The target is the toxin CcdB.

Target sequence: MAQFDVYRVRGNVLVIDCQSDLLSDLQTRFVVPLRPTDAVIVKRLTPSFTINGQALTMVTPLARAIDIRDIEAIVTTLEAAQSEIKAALDMLISGY

Starting minibinder sequence: SEYLRELKRRRSELITQLKTLIINFKMFRRKGASKEALDLFRYLIAETIQEIKETIQAIKEAQ

Predicted structure:
């Protein structure tokens, strides 16, 4: 379990772990859901990634905490895309 | 029942999600966010409201 890992969680939802590894002692993780890319796309705020051949969009406004017990599998990592993920989170915090 | 408890948990999670979306929508609007960004929030708010209605109906049917 590491920052920028992609999990499958309870309810068959994919999420990106956005929590710092320095906070790994917490029983929750701060995550953002990934959805099939058919929603409204907002530059920088909702980046898309290919995961197992499927285009998925990071739906940053739906960021939330999850209990680690809801994590069912680690699917992959998006560590290589961390700059885009961090930019999306910064835009959520900054409002533009 | 466990199914009823999970529905009530989902309702609570969706209500929290809706409150957060509205707060962030108002912040984005105040800061002059693009039409596209505001439309994304409007879409997610509407979707969340619909999911809440569906969850309330499912709770009624499970009682």
């Amino acid at each position: 379990m590491a920052q920028f890992d992609v999990y499958r969680v309870r309810g068959n939802v994919l999420v990106i772990d956005c929590q710092s590894d320095l906070l790994s002692d917490l029983q929750t993780r701060f995550v953002v859901p990934l959805r099939p890319t058919d929603a409204v796309i907002v530059k920088r705020l909702t980046p898309s990634f290919t995961i197992n051949g499927q285009a998925l969009t990071m739906v940053t406004p739906l960021a939330r905490a999850i209990d680690i017990r809801d994590i069912e599998a680690i699917v992959t990592t998006l560590e290589a895309a961390q700059s885009e993920i961090k930019a999306a989170l910064d835009m959520l915090i900054s409002g533009y | 029942s466990e199914y009823l408890r999970e529905l009530k948990r989902r309702r609570s999670e969706l209500i929290t999600q809706l409150k957060t979306l509205i707060i962030n929508f108002k912040m984005f609007r105040r800061k002059g966010a693009s039409k596209e960004a505001l439309d994304l929030f409007r879409y997610l708010i509407a979707e969340t409201i619909q999911e809440i209605k569906e969850t309330i109906q499912a709770i009624k049917e499970a009682q």

All structures and all effects on binding described here are computational predictions, not measurements.

## Mutant 1: K31V

Following K31V, the binder is predicted to bind the target far more weakly. Lys31, in binder helix 1, hydrogen-bonds to the backbone of target Ser94, whereas the valine mutant cannot be placed reliably on the target. A short, branched, uncharged side chain probably cannot engage this C-terminal stretch of CcdB. The starting sequence remains the working design.

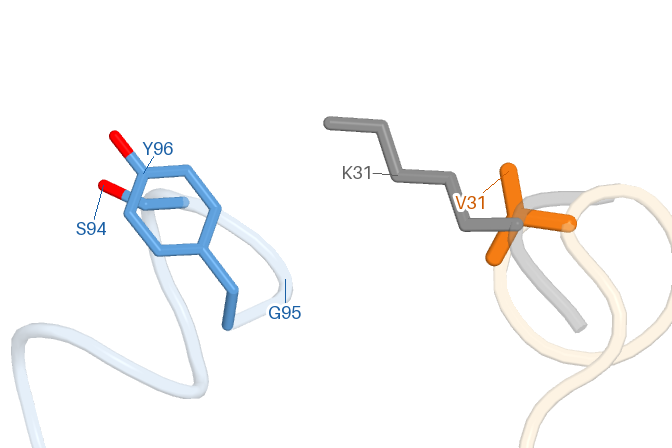
K31V beside target Ser94, Gly95 and Tyr96, with the old side chain in gray, the new one in orange and target residues in blue. Throughout, dashed lines are the polar contacts of just the one model drawn; some don't hold up in repeat predictions, and the text doesn't count them.

## Mutant 2: M27K

M27K seems to enhance the predicted affinity. Met27, in binder helix 1, only grazes target Leu92, Ile93 and Gly95, but lysine hydrogen-bonds to the backbone of Leu92 and Ile93. These lie at the end of a target helix, where free carbonyl groups plausibly favor a positively charged donor. Elsewhere, binder Lys31 gains packing against target Gly95, and binder Glu13 loses its salt bridge to target Arg10. M27K joins the working design.

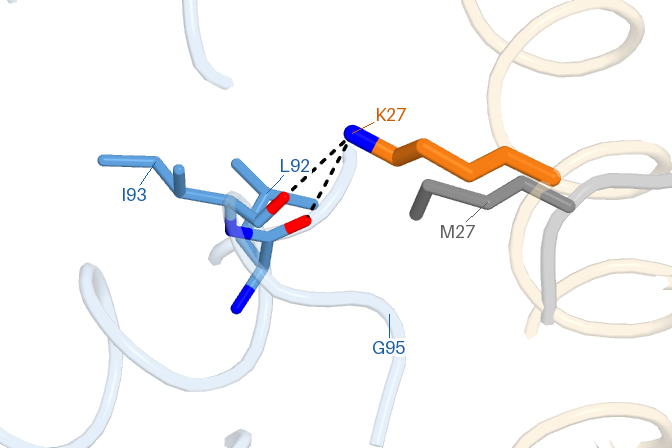
M27K with target Leu92, Ile93 and Gly95.

## Mutant 3: L21F

With L21F installed, the design is expected to be a much poorer binder. Leu21, in binder helix 1, rests against Pro61 and Leu62 in a target loop, and the mutant has no dependable bound arrangement. Phenylalanine is also hydrophobic, so the difficulty may lie in its larger, flat ring. Leucine is kept.

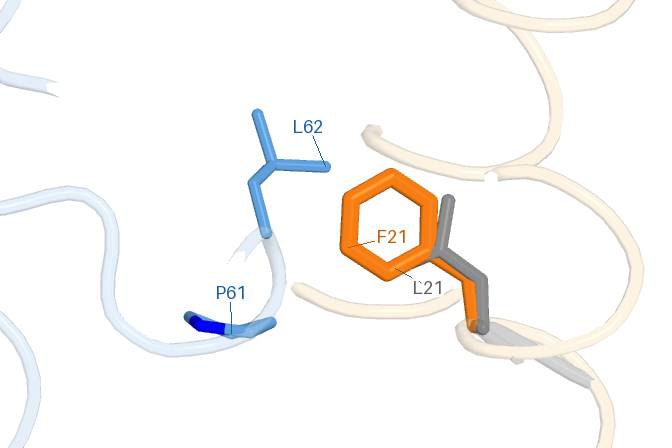
L21F superimposed on the working design's pose, with target Pro61 and Leu62.

## Mutant 4: E36K

For mutant E36K, computed affinity roughly matches that of the working design. Glu36, in binder helix 2, makes only marginal contact with target Val42, while lysine hydrogen-bonds to the backbone of target Ile41. The tolerated charge reversal suggests a peripheral site, where a bond competing with water adds little. The substitution is not adopted.

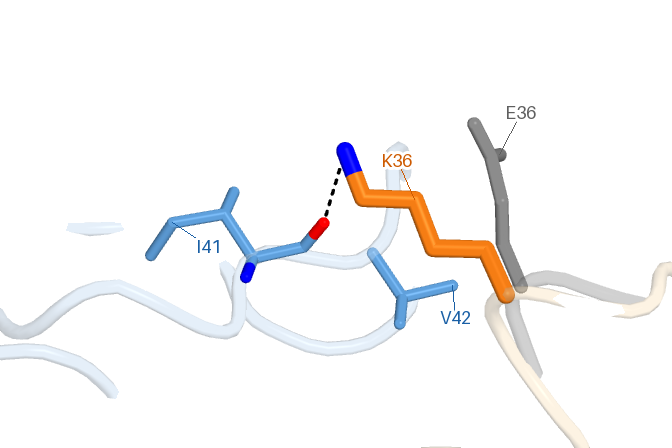
E36K with target Ile41 and Val42.

## Mutant 5: F28L

Following F28L, modelled binding is much weaker. Phe28, in binder helix 1, lies against target Leu45, Leu92 and Gly95. With leucine, no well-defined complex emerges, perhaps because the smaller side chain cannot cover this nonpolar patch as the ring does. The working design keeps Phe28.

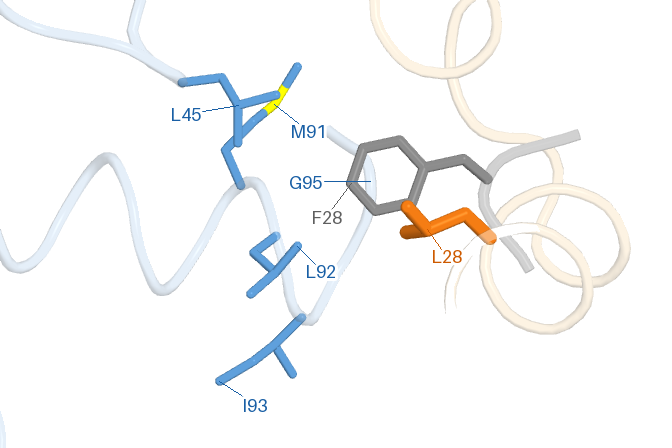
F28L with target Leu45, Met91, Leu92, Ile93 and Gly95.

## Mutant 6: E47L

E47L appears to diminish predicted affinity sharply. Glu47, in binder helix 2, forms a salt bridge with Arg35 on a target strand. Leucine has no charge to offer the arginine, which may explain why the mutant's position on the target becomes uncertain. The substitution is discarded.

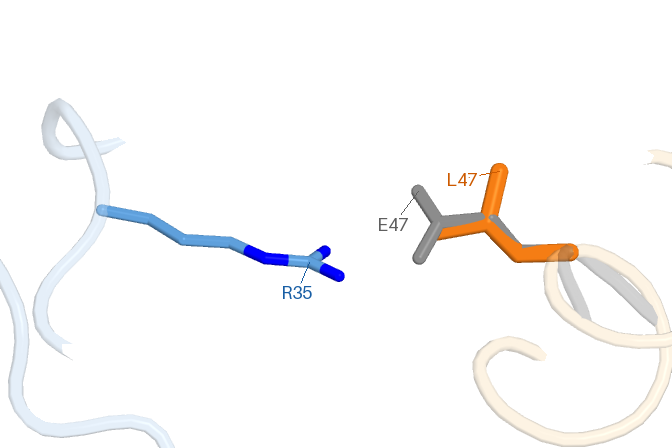
E47L superimposed on the working design's pose, with target Arg35.

## Mutant 7: A33Y

With A33Y in place, the binder is predicted to be far inferior. Ala33, in the loop between the binder's helices, just brushes target Gly95, and the mutant yields no trustworthy docking. Tyrosine might crowd the target's C-terminus or disturb the loop, but so faint an original contact does not settle the cause. Alanine stays.

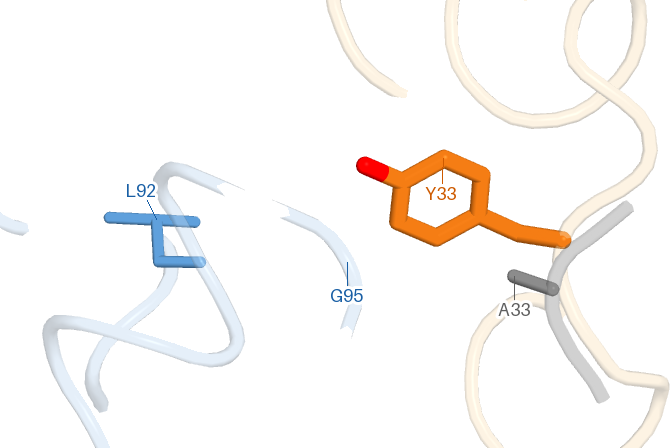
A33Y with target Leu92 and Gly95.

## Mutant 8: F41S

Mutant F41S has a greatly decreased computed affinity relative to the working design. Phe41, in binder helix 2, sits against target Pro61, and aromatic rings generally pair well with proline. Small, polar serine presumably gives up this packing, and no convincing complex is obtained. Phenylalanine is retained.

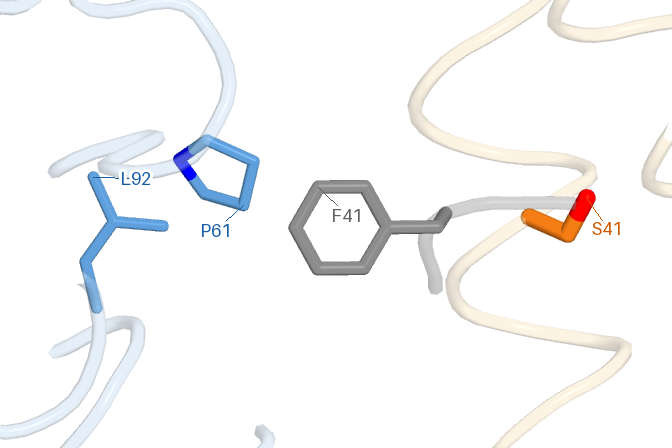
F41S with target Pro61 and Leu92.

## Mutant 9: E47A

Following E47A, the binder is expected to hold the target far more weakly. Alanine removes the carboxylate that pairs binder Glu47 with target Arg35, and the binding mode is left unresolved. Since alanine and leucine both fare badly, lost charge is a likelier cause than side-chain size. The working design is unchanged.

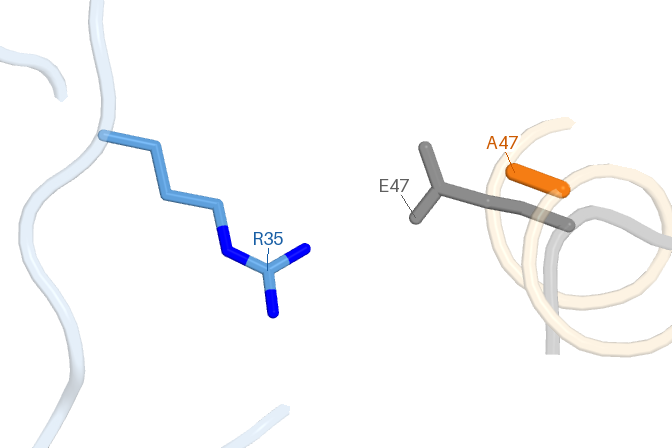
E47A with target Arg35.

## Mutant 10: R9L

R9L seems to reduce modelled affinity severely. Arg9, in binder helix 1, forms a salt bridge with target Asp70 and lies against target Arg10 despite their like charges. Leucine keeps only a glancing contact with Arg10, and binder Lys27 also loses its hydrogen bond to target Leu92. The salt bridge and packing apparently outweigh any repulsion between the arginines. Arg9 stays in the binder.

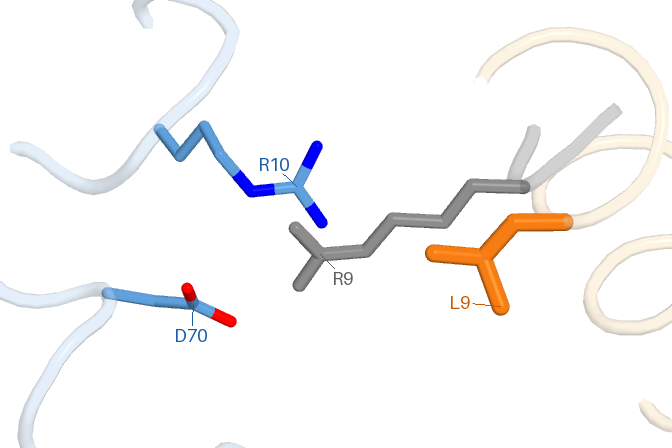
R9L with target Arg10 and Asp70.

## Mutant 11: L40V

With L40V installed, the design is predicted to be a much weaker binder. Leu40, in binder helix 2, nestles among target Val40, Val42 and Pro61, whereas the mutant finds no assured placement. Valine is shorter and less favorable in a helix, so it may fail to span these target loops. Leucine is kept.

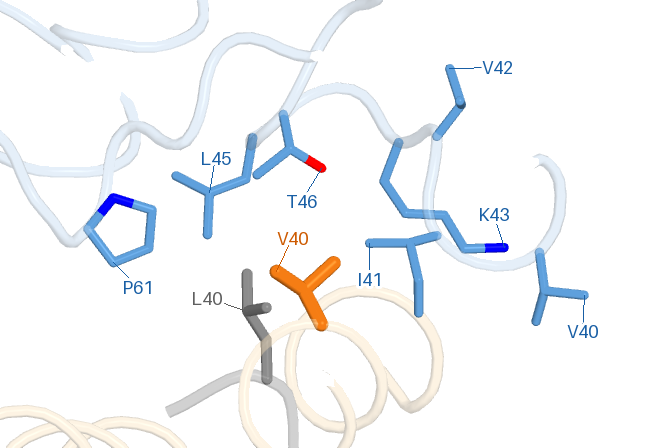
Binder substitution L40V with target residues including Val40, Val42, Leu45 and Pro61.

## Mutant 12: L21H

For mutant L21H, predicted affinity falls far below that of the working design. Histidine puts a polar ring where binder Leu21 meets the nonpolar side chains of target Pro61 and Leu62, and the complex can no longer be modelled with confidence. Shape may be at fault, as with phenylalanine, with polarity an added cost. The substitution is set aside.

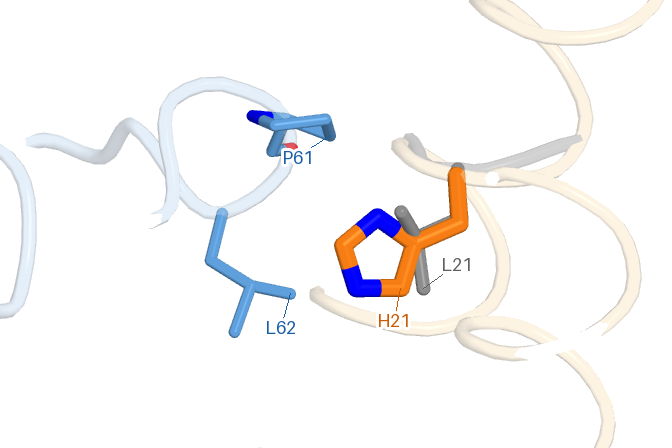
L21H superimposed on the working design's pose, with target Pro61 and Leu62.

## Mutant 13: L21S

Following L21S, computed binding is far weaker. Serine is probably too small and polar to replace binder Leu21 against target Pro61 and Leu62, and no reliable bound structure results. Together with the phenylalanine and histidine mutants, this suggests a need for a medium-sized aliphatic side chain. The binder retains Leu21.

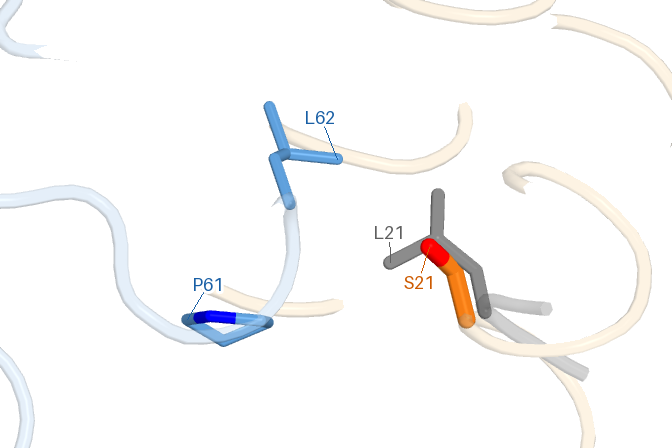
L21S with target Pro61 and Leu62.

## Mutant 14: L44Y

L44Y appears to lower the expected affinity steeply. Leu44, in binder helix 2, fits against target Val59, Pro61 and Leu62, sharing a patch with binder Leu21. The mutant's orientation on the target is uncertain, and a long ring with a polar tip may not fit this closely packed site. The substitution is not carried forward.

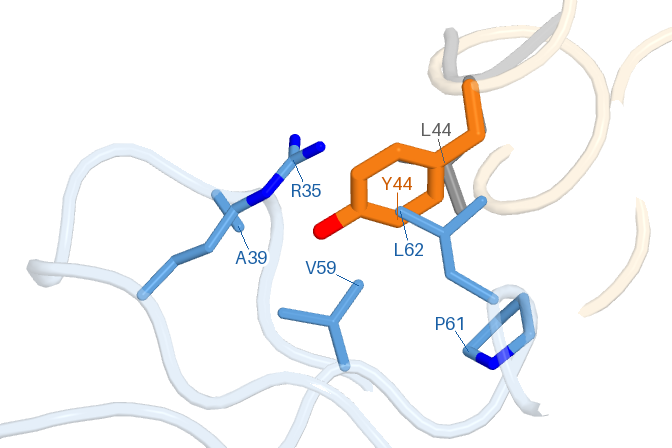
L44Y with target Arg35, Ala39, Val59, Pro61 and Leu62.

## Mutant 15: K31A

With K31A in place, the design is predicted to be an inferior binder. In the working design, Lys31 hydrogen-bonds to the backbone of target Ser94 and leans on target Gly95 and Tyr96; alanine makes no persistent contact. Binder Lys27 also loses its bonds to target Leu92 and Ile93, although binder Glu13 regains its salt bridge to target Arg10. The long lysine at position 31 may therefore help hold this end of helix 1 against the target, as neither alanine nor valine can. It is retained.

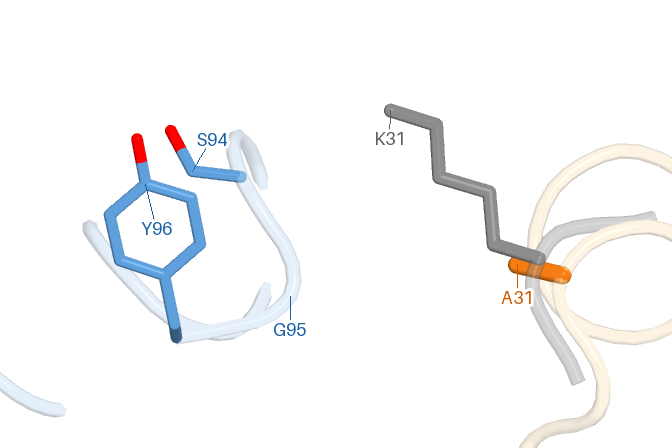
K31A with target Ser94, Gly95 and Tyr96.

## Mutant 16: F41L

Mutant F41L shows a large drop in modelled affinity relative to the working design. Leucine preserves the hydrophobicity of binder Phe41, which faces target Pro61, yet gives no credible complex. Taken with the serine result, this implies that the ring's size or flat face matters. The working design keeps Phe41.

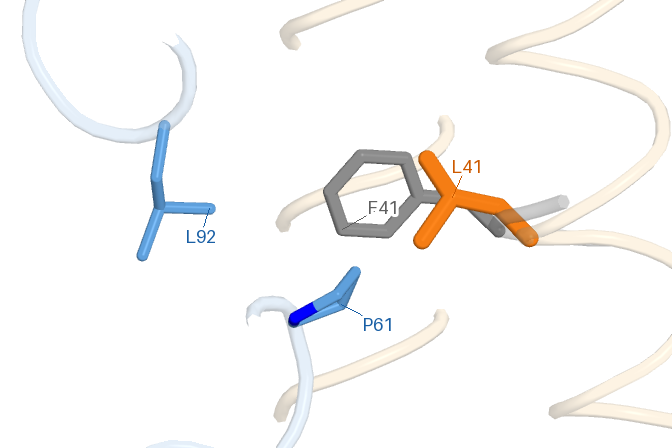
F41L with target Pro61 and Leu92.

## Mutant 17: K27F

Following K27F, the binder is predicted to bind much less tightly. The phenylalanine side chain cannot donate the hydrogen bonds that binder Lys27 makes to the backbone of target Leu92 and Ile93, and the mutant has no clear binding mode. Methionine also lacks these bonds but supports a complex, so the rigid ring may carry a further steric cost. Lysine stays.

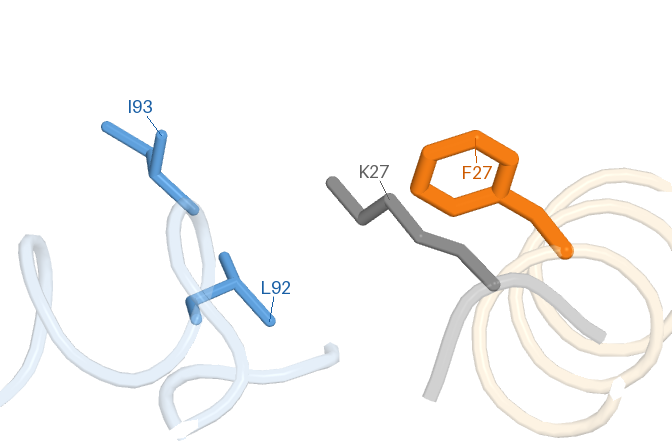
K27F with target Leu92 and Ile93.

## Mutant 18: F28W

F28W seems to diminish computed affinity greatly. Like binder Phe28, tryptophan contacts target Leu45 and Leu92, but it exchanges target Gly95 for Met91. Meanwhile, binder Lys27 loses its hydrogen bonds to target Leu92 and Ile93, and binder Lys31 its bond to target Ser94. The larger ring may displace the neighboring lysines from the target's C-terminal backbone. Phenylalanine, intermediate in size between leucine and tryptophan, is kept.

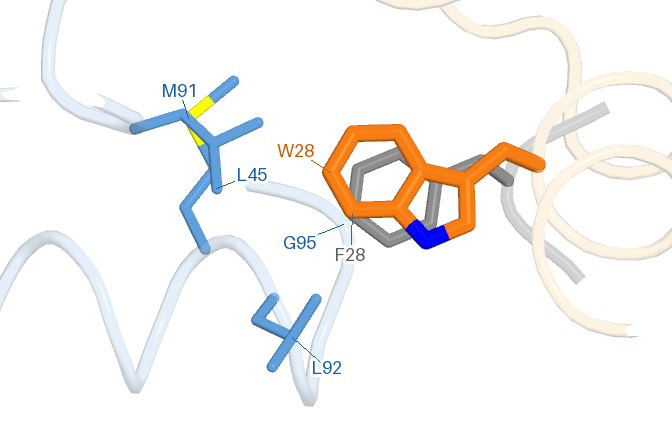
F28W with target Leu45, Met91, Leu92 and Gly95.

## Mutant 19: N24R

With N24R installed, the design is expected to be a far superior binder. Asn24, in binder helix 1, scarcely reaches target Leu92. Arginine hydrogen-bonds to the backbone of target Pro61 and Ala63 and packs against target Ala63 and Leu92. By spanning the target's loop and C-terminal helix, it apparently more than offsets the loss of hydrogen bonds from binder Lys27 to target Leu92 and from binder Lys31 to target Ser94. N24R joins the working design.

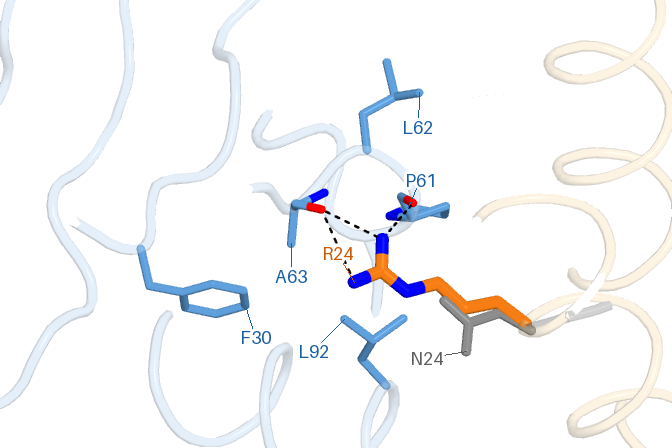
N24R with target Phe30, Pro61, Leu62, Ala63 and Leu92.

## Final design

The best design overall carries M27K and N24R and is predicted, with a confidently modelled interface, to bind far better than the starting minibinder.

Final sequence: SEYLRELKRRRSELITQLKTLIIRFKKFRRKGASKEALDLFRYLIAETIQEIKETIQAIKEAQ

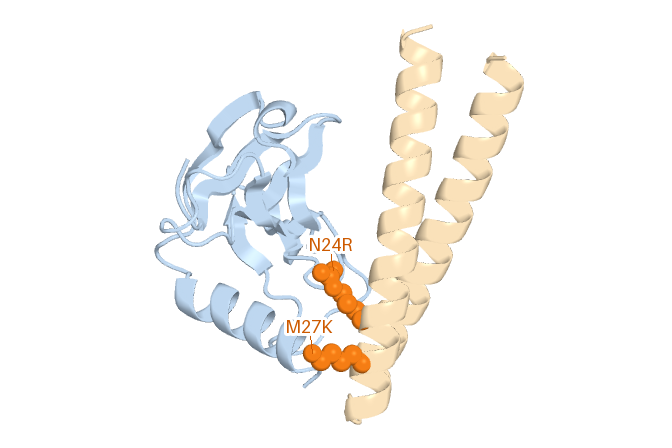
The whole final complex, with the target in pale blue, the binder in pale orange and the M27K and N24R side chains as orange spheres.

The predictions favor a closely fitted hydrophobic core around target Pro61 and Leu62, built from leucines at binder positions 21, 40 and 44 and phenylalanine at 41. Binder Phe28 covers the adjoining patch of target Leu45, Met91, Leu92 and Gly95.

Around this core, they favor long, positively charged hydrogen-bond donors directed at the target's backbone: binder Arg24 at target Pro61 and Ala63, and binder Lys27 at target Ile93. Both replace residues that hardly engage the target. Binder Lys31 is also preferred to the shorter residues tried, although in the final model it simply packs against target Gly95. Complementary charges appear important, with binder Arg9 facing target Asp70 and binder Glu47 facing target Arg35. In the final model, binder Glu6 and Glu13 also pair with target Arg10, and binder Gln17 contacts target Leu62, but these positions are untested.

The predictions argue against shrinking or enlarging the core side chains, even conservatively, replacing the charged residues at binder positions 9, 27, 31 and 47 with nonpolar ones, and placing a bulky ring at binder loop position 33.